# A nanobody against a Ruminiclostridium acyl carrier-related protein

The target is the peptide maturation system acyl carrier-related protein from Ruminiclostridium.

Target sequence: MEHIENRLDDIFKKRFGIEMSPIKEAVRDKKLLGQEFGMPPRDLLYLFFDVEEKFSIKIPQEAVASGEFSTYDGICKIIDNELRNE

Starting nanobody, numbered sequentially along the chain: EVKLVESGGGLVQPGGSLRLSCAASGSPIRKFIMGWYRQTPGKQRDLVADISRLGNTLYGDSVKGRFTISRDNTKNTVYLQMNSLKPEDTAVYYCYGYRSYTLEYWGQGTQVTVSS

Here is the predicted structure of the unmutated complex.
């Protein structure tokens, strides 16, 4: 998880200007579109494509449809599963 | 399973260069995120660099612009080119390979010492 988190945190920093490290424990299970981040829906789309590019994975549509791609922890789980399954 | 062996460490003067190698055996590294951490005694380990399966790189802030990670899947090896070395780069450098929480492997480390 540390390796996934390092790369994911870099995406948040470079794409959105968000430093995850100091806030991570408070927000890792919260909805990204909720008040903690205030992320607009289009930014979640940018995050989706950056995750696919930076991790070299394909995120399954069912993971998005099921709502897993909605929290920091959910995204980490998706990445871990996809690295394992390739 | 996967065994990682680092080489290329040693003593070098400030401003010098070293190239670390991480040779993998047991499985192809093609599907792994590969990378390097470093640790000095009494401190938390720091990310140095890692590289995705398709070559996307991530660097720690303190090494960006000076270090370059690369992979050669045909040789099952990852490299770290370290230029413009500083005394603060002195550490044990660990290679790692990651594919999932159950498929994570670490080398035993190689010492890099930057001193005049």
């Amino acid at each position: 998880m540390e390796h996934i988190e390092n790369r994911l945190d870099d995406i948040f920093k470079k794409r959105f200007g968000i430093e995850m490290s100091p806030i991570k424990e408070a927000v890792r299970d919260k909805k990204l579109l909720g008040q903690e981040f205030g992320m607009p829906p289009r930014d979640l789309l940018y995050l989706f494509f950056d995750v696919e590019e930076k991790f070299s994975i394909k995120i399954p549509q069912e993971a998005v449809a099921s709502g897993e791609f909605s929290t920091y922890d959910g995204i980490c789980k998706i990445i871990d599963n996809e690295l394992r399954n390739e | 399973e996967v065994k990682l062996v680092e080489s290329g460490g040693g003593l070098v003067q400030p401003g010098g260069s070293l190239r670390l190698s991480c040779a993998a055996s047991g499985s192809p590294i093609r599907k792994f995120i590969m990378g390097w951490y470093r640790q000095t005694p009494g401190k938390q380990r720091d990310l140095v660099a890692d590289i995705s399966r398709l070559g996307n790189t991530l660097y720690g802030d303190s090494v960006k612009g000076r270090f370059t990670i690369s992979r050669d899947n045909t040789k099952n090896t990852v490299y770290l080119q370290m230029n413009s070395l500083k005394p603060e780069d002195t550490a044990v450098y660990y290679c790692y390979g990651y594919r999932s929480y159950t498929l994570e492997y670490w080398g035993q480390g190689t010492q890099v010492t930057v001193s005049s």

All structures and outcomes here are computed predictions, not laboratory measurements.

## The CDR2 and CDR3 loops

The first variant changes the binder's Asn56 to Ser and Tyr98 to Phe. Asn56 hydrogen-bonds to target Arg7 and rests against Lys54; Tyr98 packs against target His3, Ile4 and Leu83 and hydrogen-bonds to Asp80. In silico, the pair looks like a wash, so the starting design remains the baseline. Ser56 preserves its contacts, while Phe98 keeps only His3 and Ile4, suggesting that the tyrosine hydroxyl is dispensable.

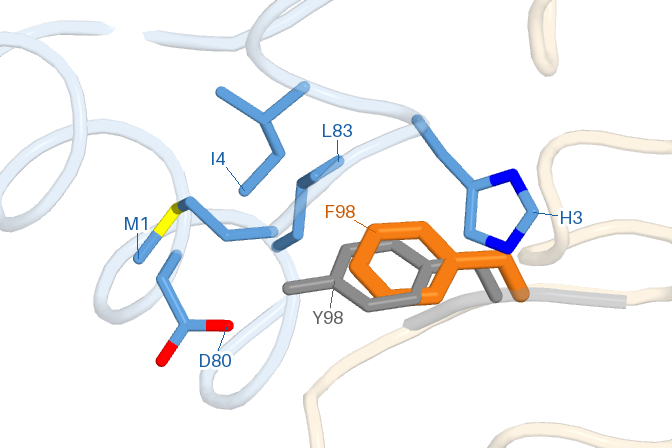
Tyr98 to Phe, with the old side chain gray, the new one orange, and target His3, Ile4, Asp80 and Leu83 blue. The close-ups each come from a single predicted structure, whose polar contacts are dashed; the text goes by what most predictions agree on, which may be fewer bonds.

Next come Leu54 to Tyr and Arg99 to Lys. Leu54 lies against target Ser56, and Arg99 hydrogen-bonds to the backbone of target Leu83 and Arg84. The predicted effect is weaker binding. No reliable pose emerges, though lysine may be a poor substitute for arginine's branched array of hydrogen-bond donors.

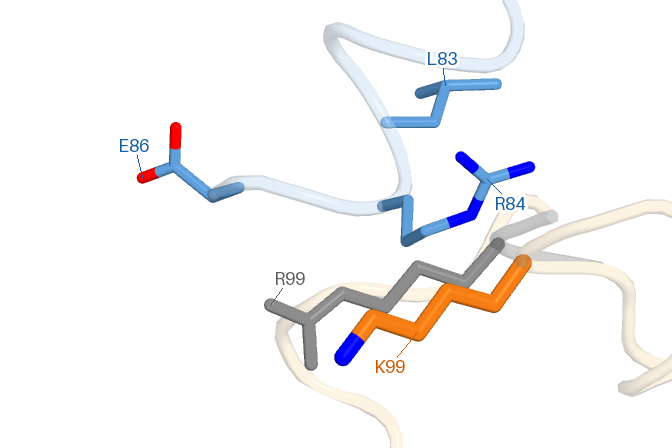
Arg99 to Lys, beside target Leu83, Arg84 and Glu86.

Arg53 to Ser is paired with Leu54 to Ile. Both original residues touch target Ser56, and Arg53 also contacts Leu83 and forms a salt bridge with Glu86. The pair is predicted to be detrimental. Its placement is uncertain, but serine cannot supply that salt bridge.

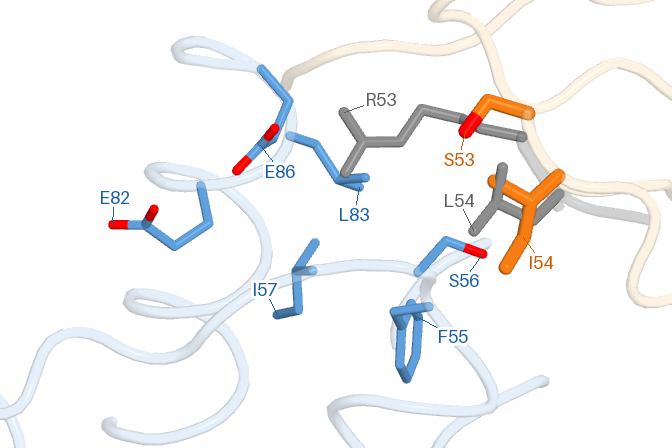
Arg53 to Ser and Leu54 to Ile, near target Ser56, Leu83 and Glu86.

In CDR3, Tyr98 to Arg and Ser100 to Lys replace the ring against target His3, Ile4 and Leu83 and a small residue against target Arg84. This variant is expected to bind worse. It has no dependable pose; burying charge on a nonpolar patch and placing lysine near arginine are both plausible costs.

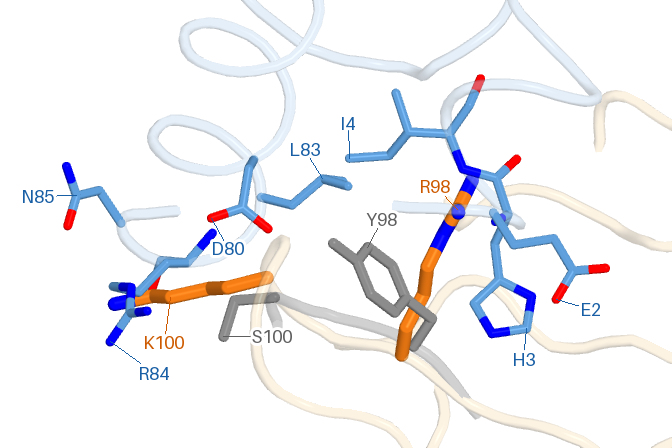
Tyr98 to Arg and Ser100 to Lys, overlaid on the baseline pose near target His3, Ile4, Leu83 and Arg84.

Tyr98 to Phe returns, now with Ile51 to Gly, at a residue that only grazes target Arg7. The modelled interface binds worse and cannot be placed confidently. Since Phe98 was tolerated earlier, suspicion falls on glycine, which may loosen the base of CDR2.

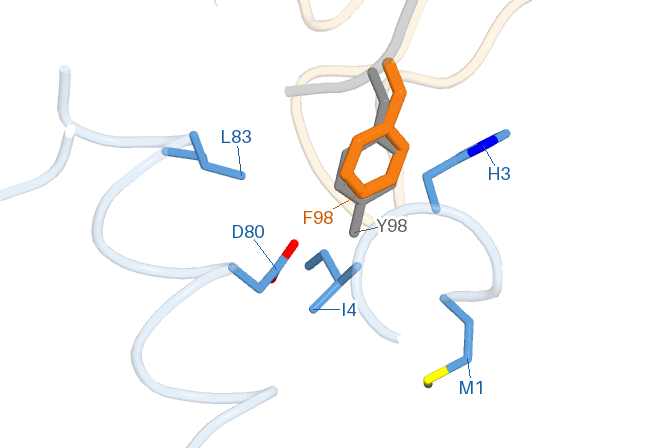
Tyr98 to Phe, among target His3, Ile4, Asp80 and Leu83.

## CDR2 and the surface around target Arg7

Arg53 to Tyr and Asn56 to Asp alter the binder's partners for target Glu86 and Arg7, respectively. Computationally, this looks like a downgrade. With no trustworthy pose, the cause is unclear, although the pair removes a positive charge and adds a negative one near target Glu53 and Glu86.

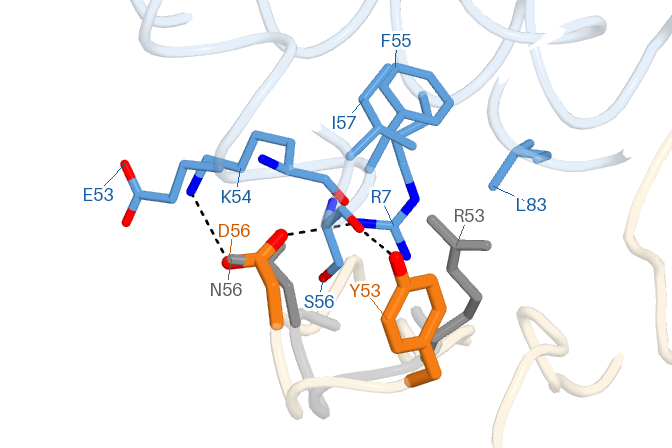
Arg53 to Tyr and Asn56 to Asp, near target Arg7, Glu53, Lys54 and Ser56.

The following variant combines Asp50 to Gln with Leu58 to Trp. Asp50 forms a salt bridge with target Arg7, while Leu58 packs against target Asn6, Arg7 and Asp10. Binding is predicted to weaken. The pose is unresolved, but glutamine lacks the complementary charge, and tryptophan may crowd the helix.

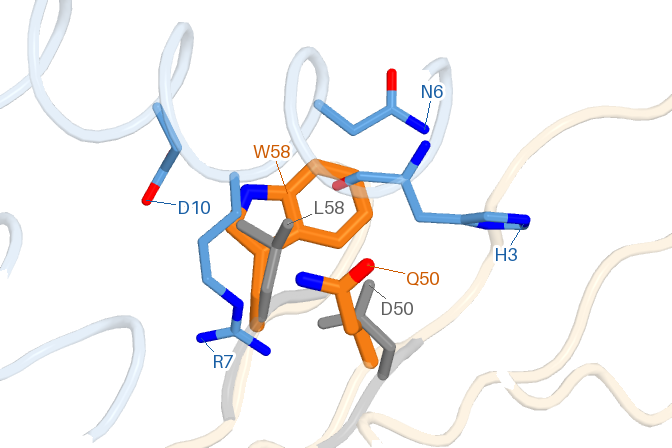
Asp50 to Gln and Leu58 to Trp, overlaid on the baseline pose beside target Asn6, Arg7 and Asp10.

Leu54 to Thr and Leu58 to Phe change the leucines against target Ser56 and the Arg7 helix. Together they are predicted to harm binding. Again no convincing pose forms; leucine's shape may suit either site better than these replacements.

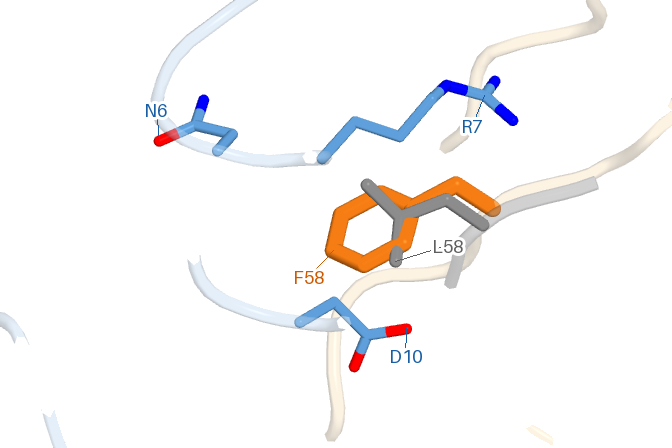
Leu58 to Phe, facing target Asn6, Arg7 and Asp10.

## CDR3 and the target's C-terminal helix

Tyr98 to Phe is now combined with Tyr101 to Val. Both tyrosines hydrogen-bond to target Asp80, Tyr101 through its backbone. This variant is expected to bind better and becomes the baseline. Phe98 retains target His3, Ile4 and Leu83, while Val101 keeps the backbone bond and adds packing against target Met1 and Asp80. The compact valine plausibly fits better, though it is never tested alone.

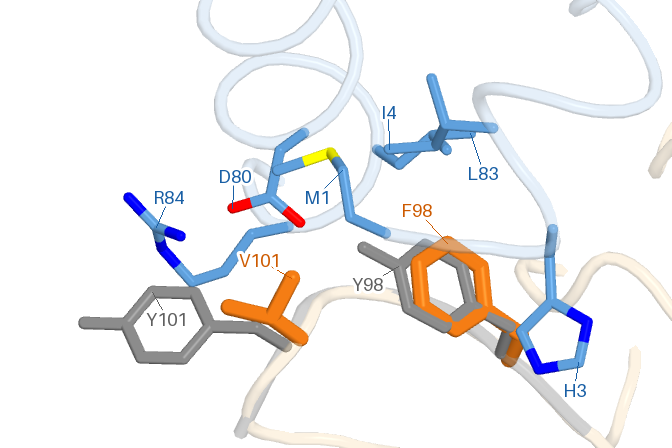
Tyr98 to Phe and Tyr101 to Val, with target Met1, His3, Ile4, Asp80 and Leu83.

Ser100 to Gly and Thr102 to Glu follow. Ser100 rests against target Arg84, which Thr102 only brushes. The modelled interface binds better, and both mutations join the baseline. Gly100 makes only glancing contact and Glu102 nothing lasting, although binder Arg53 regains packing on target Glu86 that the previous step lost. Glycine may ease the turn, or glutamate may attract Arg84 from a distance.

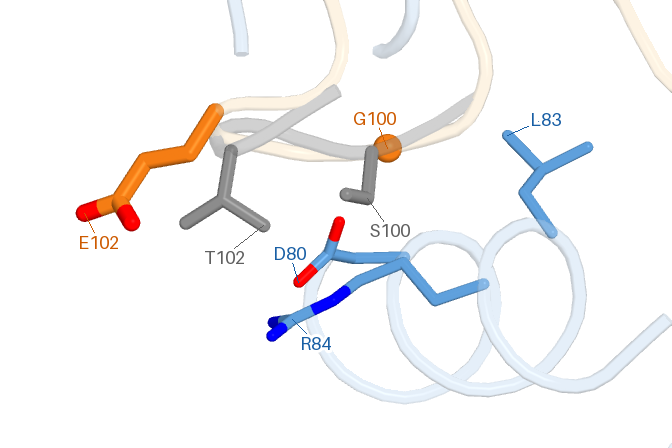
Ser100 to Gly and Thr102 to Glu, near target Asp80, Leu83 and Arg84.

## CDR1 and the neighbouring loops

Phe32 to Tyr changes a residue with no persistent target contact, and Asn56 to Val changes one touching target Arg7 and Lys54. In silico, binding looks unchanged, and the baseline stands. Tyr32 remains uninvolved and Val56 keeps both contacts, probably because the bond to Arg7 uses its backbone.

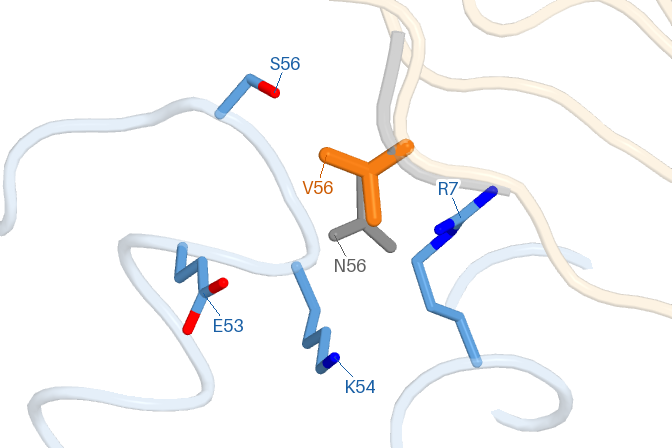
Asn56 to Val, beside target Arg7 and Lys54.

Next are Arg53 to Leu and Val101 to Trp. Arg53 touches target Ser56 and Glu86; Val101 packs on target Met1 and Asp80. The prediction is much weaker binding. Leu53 only skims the surface, and Trp101 keeps the backbone bond to Asp80 but loses the packing. Either loss could be responsible.

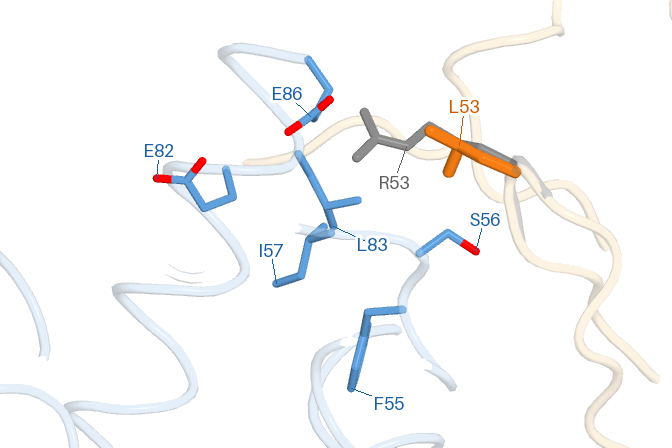
Arg53 to Leu, near target Phe55, Ser56, Leu83 and Glu86.

Within CDR1, Pro28 to Thr accompanies Ile33 to Leu. Pro28 has no stable target contact, while Ile33 packs against target Leu83. The pair is predicted to be beneficial and is carried forward. Thr28 stays uninvolved, Leu33 merely grazes target His3 and Arg7, and binder Arg53 loses its packing on Glu86. These contacts do not explain the gain.

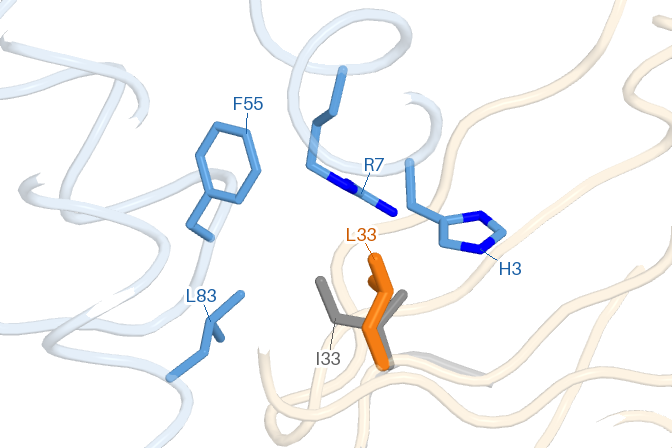
Ile33 to Leu, among target His3, Arg7 and Leu83.

## The faces of the two target helices

Leu58 to Lys and Phe98 to His replace nonpolar residues lying against target Asn6, Arg7 and Asp10 and against target His3, Ile4 and Leu83. This variant is expected to bind far worse. No reliable pose forms, consistent with a preference for nonpolar packing at one or both sites.

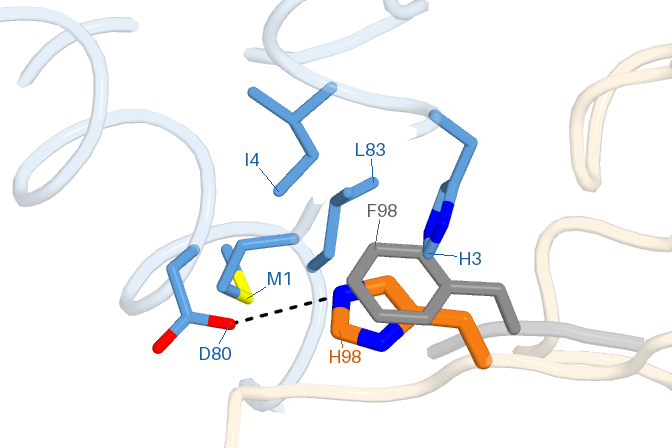
Phe98 to His, facing target His3, Ile4 and Leu83.

Leu33 to Val and Tyr96 to Val shrink residues near target His3, which Leu33 brushes and Tyr96 packs against. The modelled interface binds worse. Val96 still reaches His3 and Val33 grazes target Leu83, but binder Arg45 loses its salt bridge to target Glu2, and binder Asp50 its backbone bond with Arg7. The smaller side chains may let the nanobody shift.

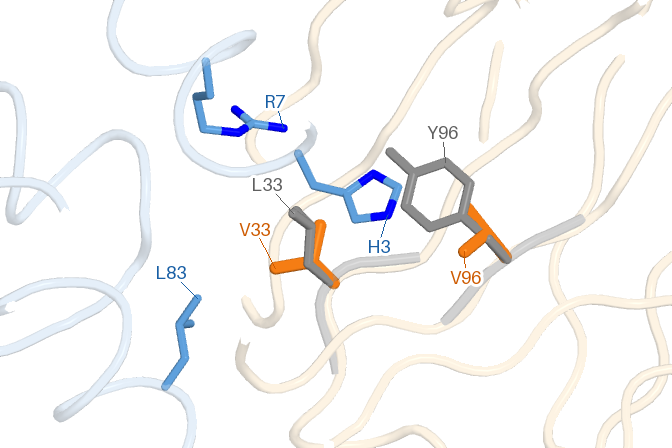
Leu33 to Val and Tyr96 to Val, near target His3, Arg7 and Leu83.

Leu54 to Val is paired with Arg99 to His. Leu54 packs on and hydrogen-bonds to target Ser56; Arg99 binds the backbone of target Leu83 and Arg84. Computationally, this is a large downgrade. Val54 loses its backbone hydrogen bond, and His99 reaches only Leu83, perhaps being too short to span the helix end.

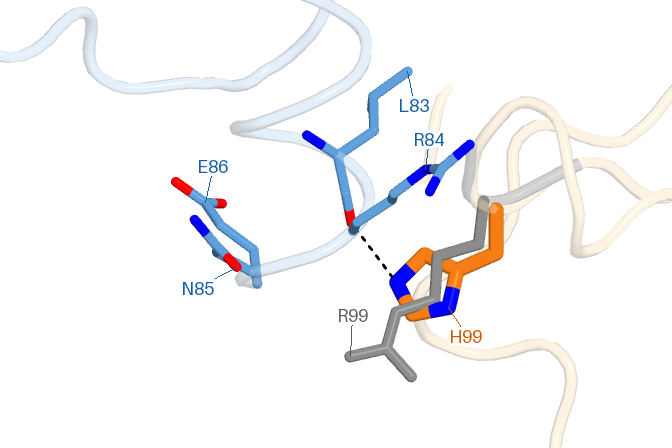
Arg99 to His, beside target Leu83 and Arg84.

Asp50 to Glu and Tyr96 to Gln alter the salt bridge to target Arg7 and the ring against target His3. Predicted binding weakens sharply, leaving no credible pose. Glutamate preserves the charge, so its extra length or the missing ring may be the cause.

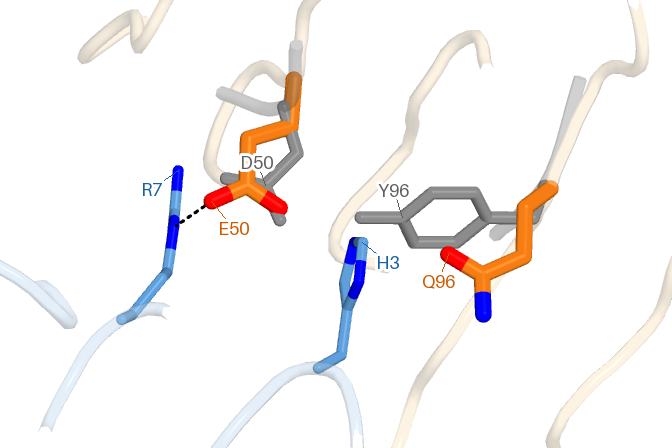
Asp50 to Glu and Tyr96 to Gln, with target His3 and Arg7.

Ser52 to Gly is combined with Gly100 back to Ser. Ser52 hydrogen-bonds to target Ser56, while Gly100 skims target Asp80, Leu83 and Arg84. The pair is predicted to be strongly detrimental. Gly52 loses that bond and Ser100 packs on Arg84 again, while binder Asp50, Phe98 and Arg99 each lose a contact. The disturbance appears to extend across both loops.

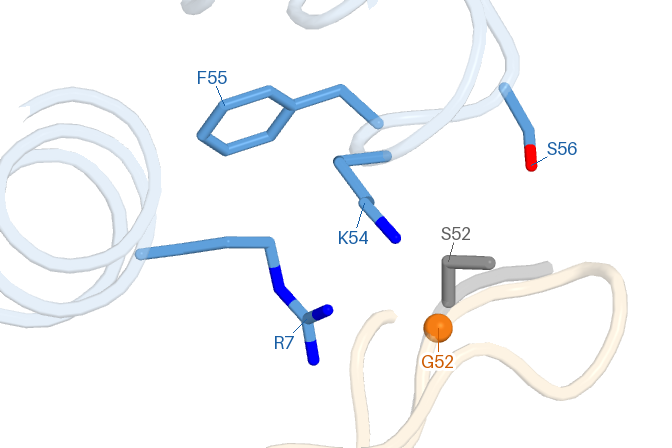
Ser52 to Gly, near target Arg7 and Ser56.

## What the target asks of a binder

The best design carries Pro28 to Thr, Ile33 to Leu, Tyr98 to Phe, Ser100 to Gly, Tyr101 to Val and Thr102 to Glu. It has a confidently modelled interface and is predicted to bind far better than the start.

Its sequence: EVKLVESGGGLVQPGGSLRLSCAASGSTIRKFLMGWYRQTPGKQRDLVADISRLGNTLYGDSVKGRFTISRDNTKNTVYLQMNSLKPEDTAVYYCYGFRGVELEYWGQGTQVTVSS

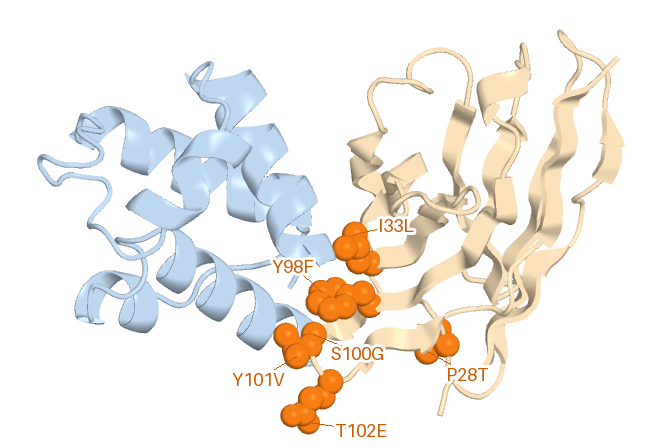
The final complex, with the target pale blue, the binder pale orange, and side chains that differ from the start as orange spheres.

Because mutations come in pairs, preferences at single positions remain inferences. Along the target's first helix, the predictions favor binder Asp50 opposite Arg7, Leu58 against Asn6, Arg7 and Asp10, and aromatic residues at 96 and 98 around His3. Framework salt bridges, from binder Arg45 to target Glu2 and binder Asp61 to target Lys13, flank this patch.

Toward the target's C-terminus, they favor a compact nonpolar residue at binder position 101, Gly100 together with Glu102, and Arg99 to bond with the backbone of target Leu83 and Arg84. Near target Ser56, they favor keeping binder Ser52, Arg53 and Leu54, while binder position 56 tolerates serine or valine.

The predictions argue against charged or polar replacements for binder Phe98, aromatic bulk or lysine at 58, tryptophan at 101, glycine at 51 or 52, and even conservative substitutions for Asp50 or Arg99.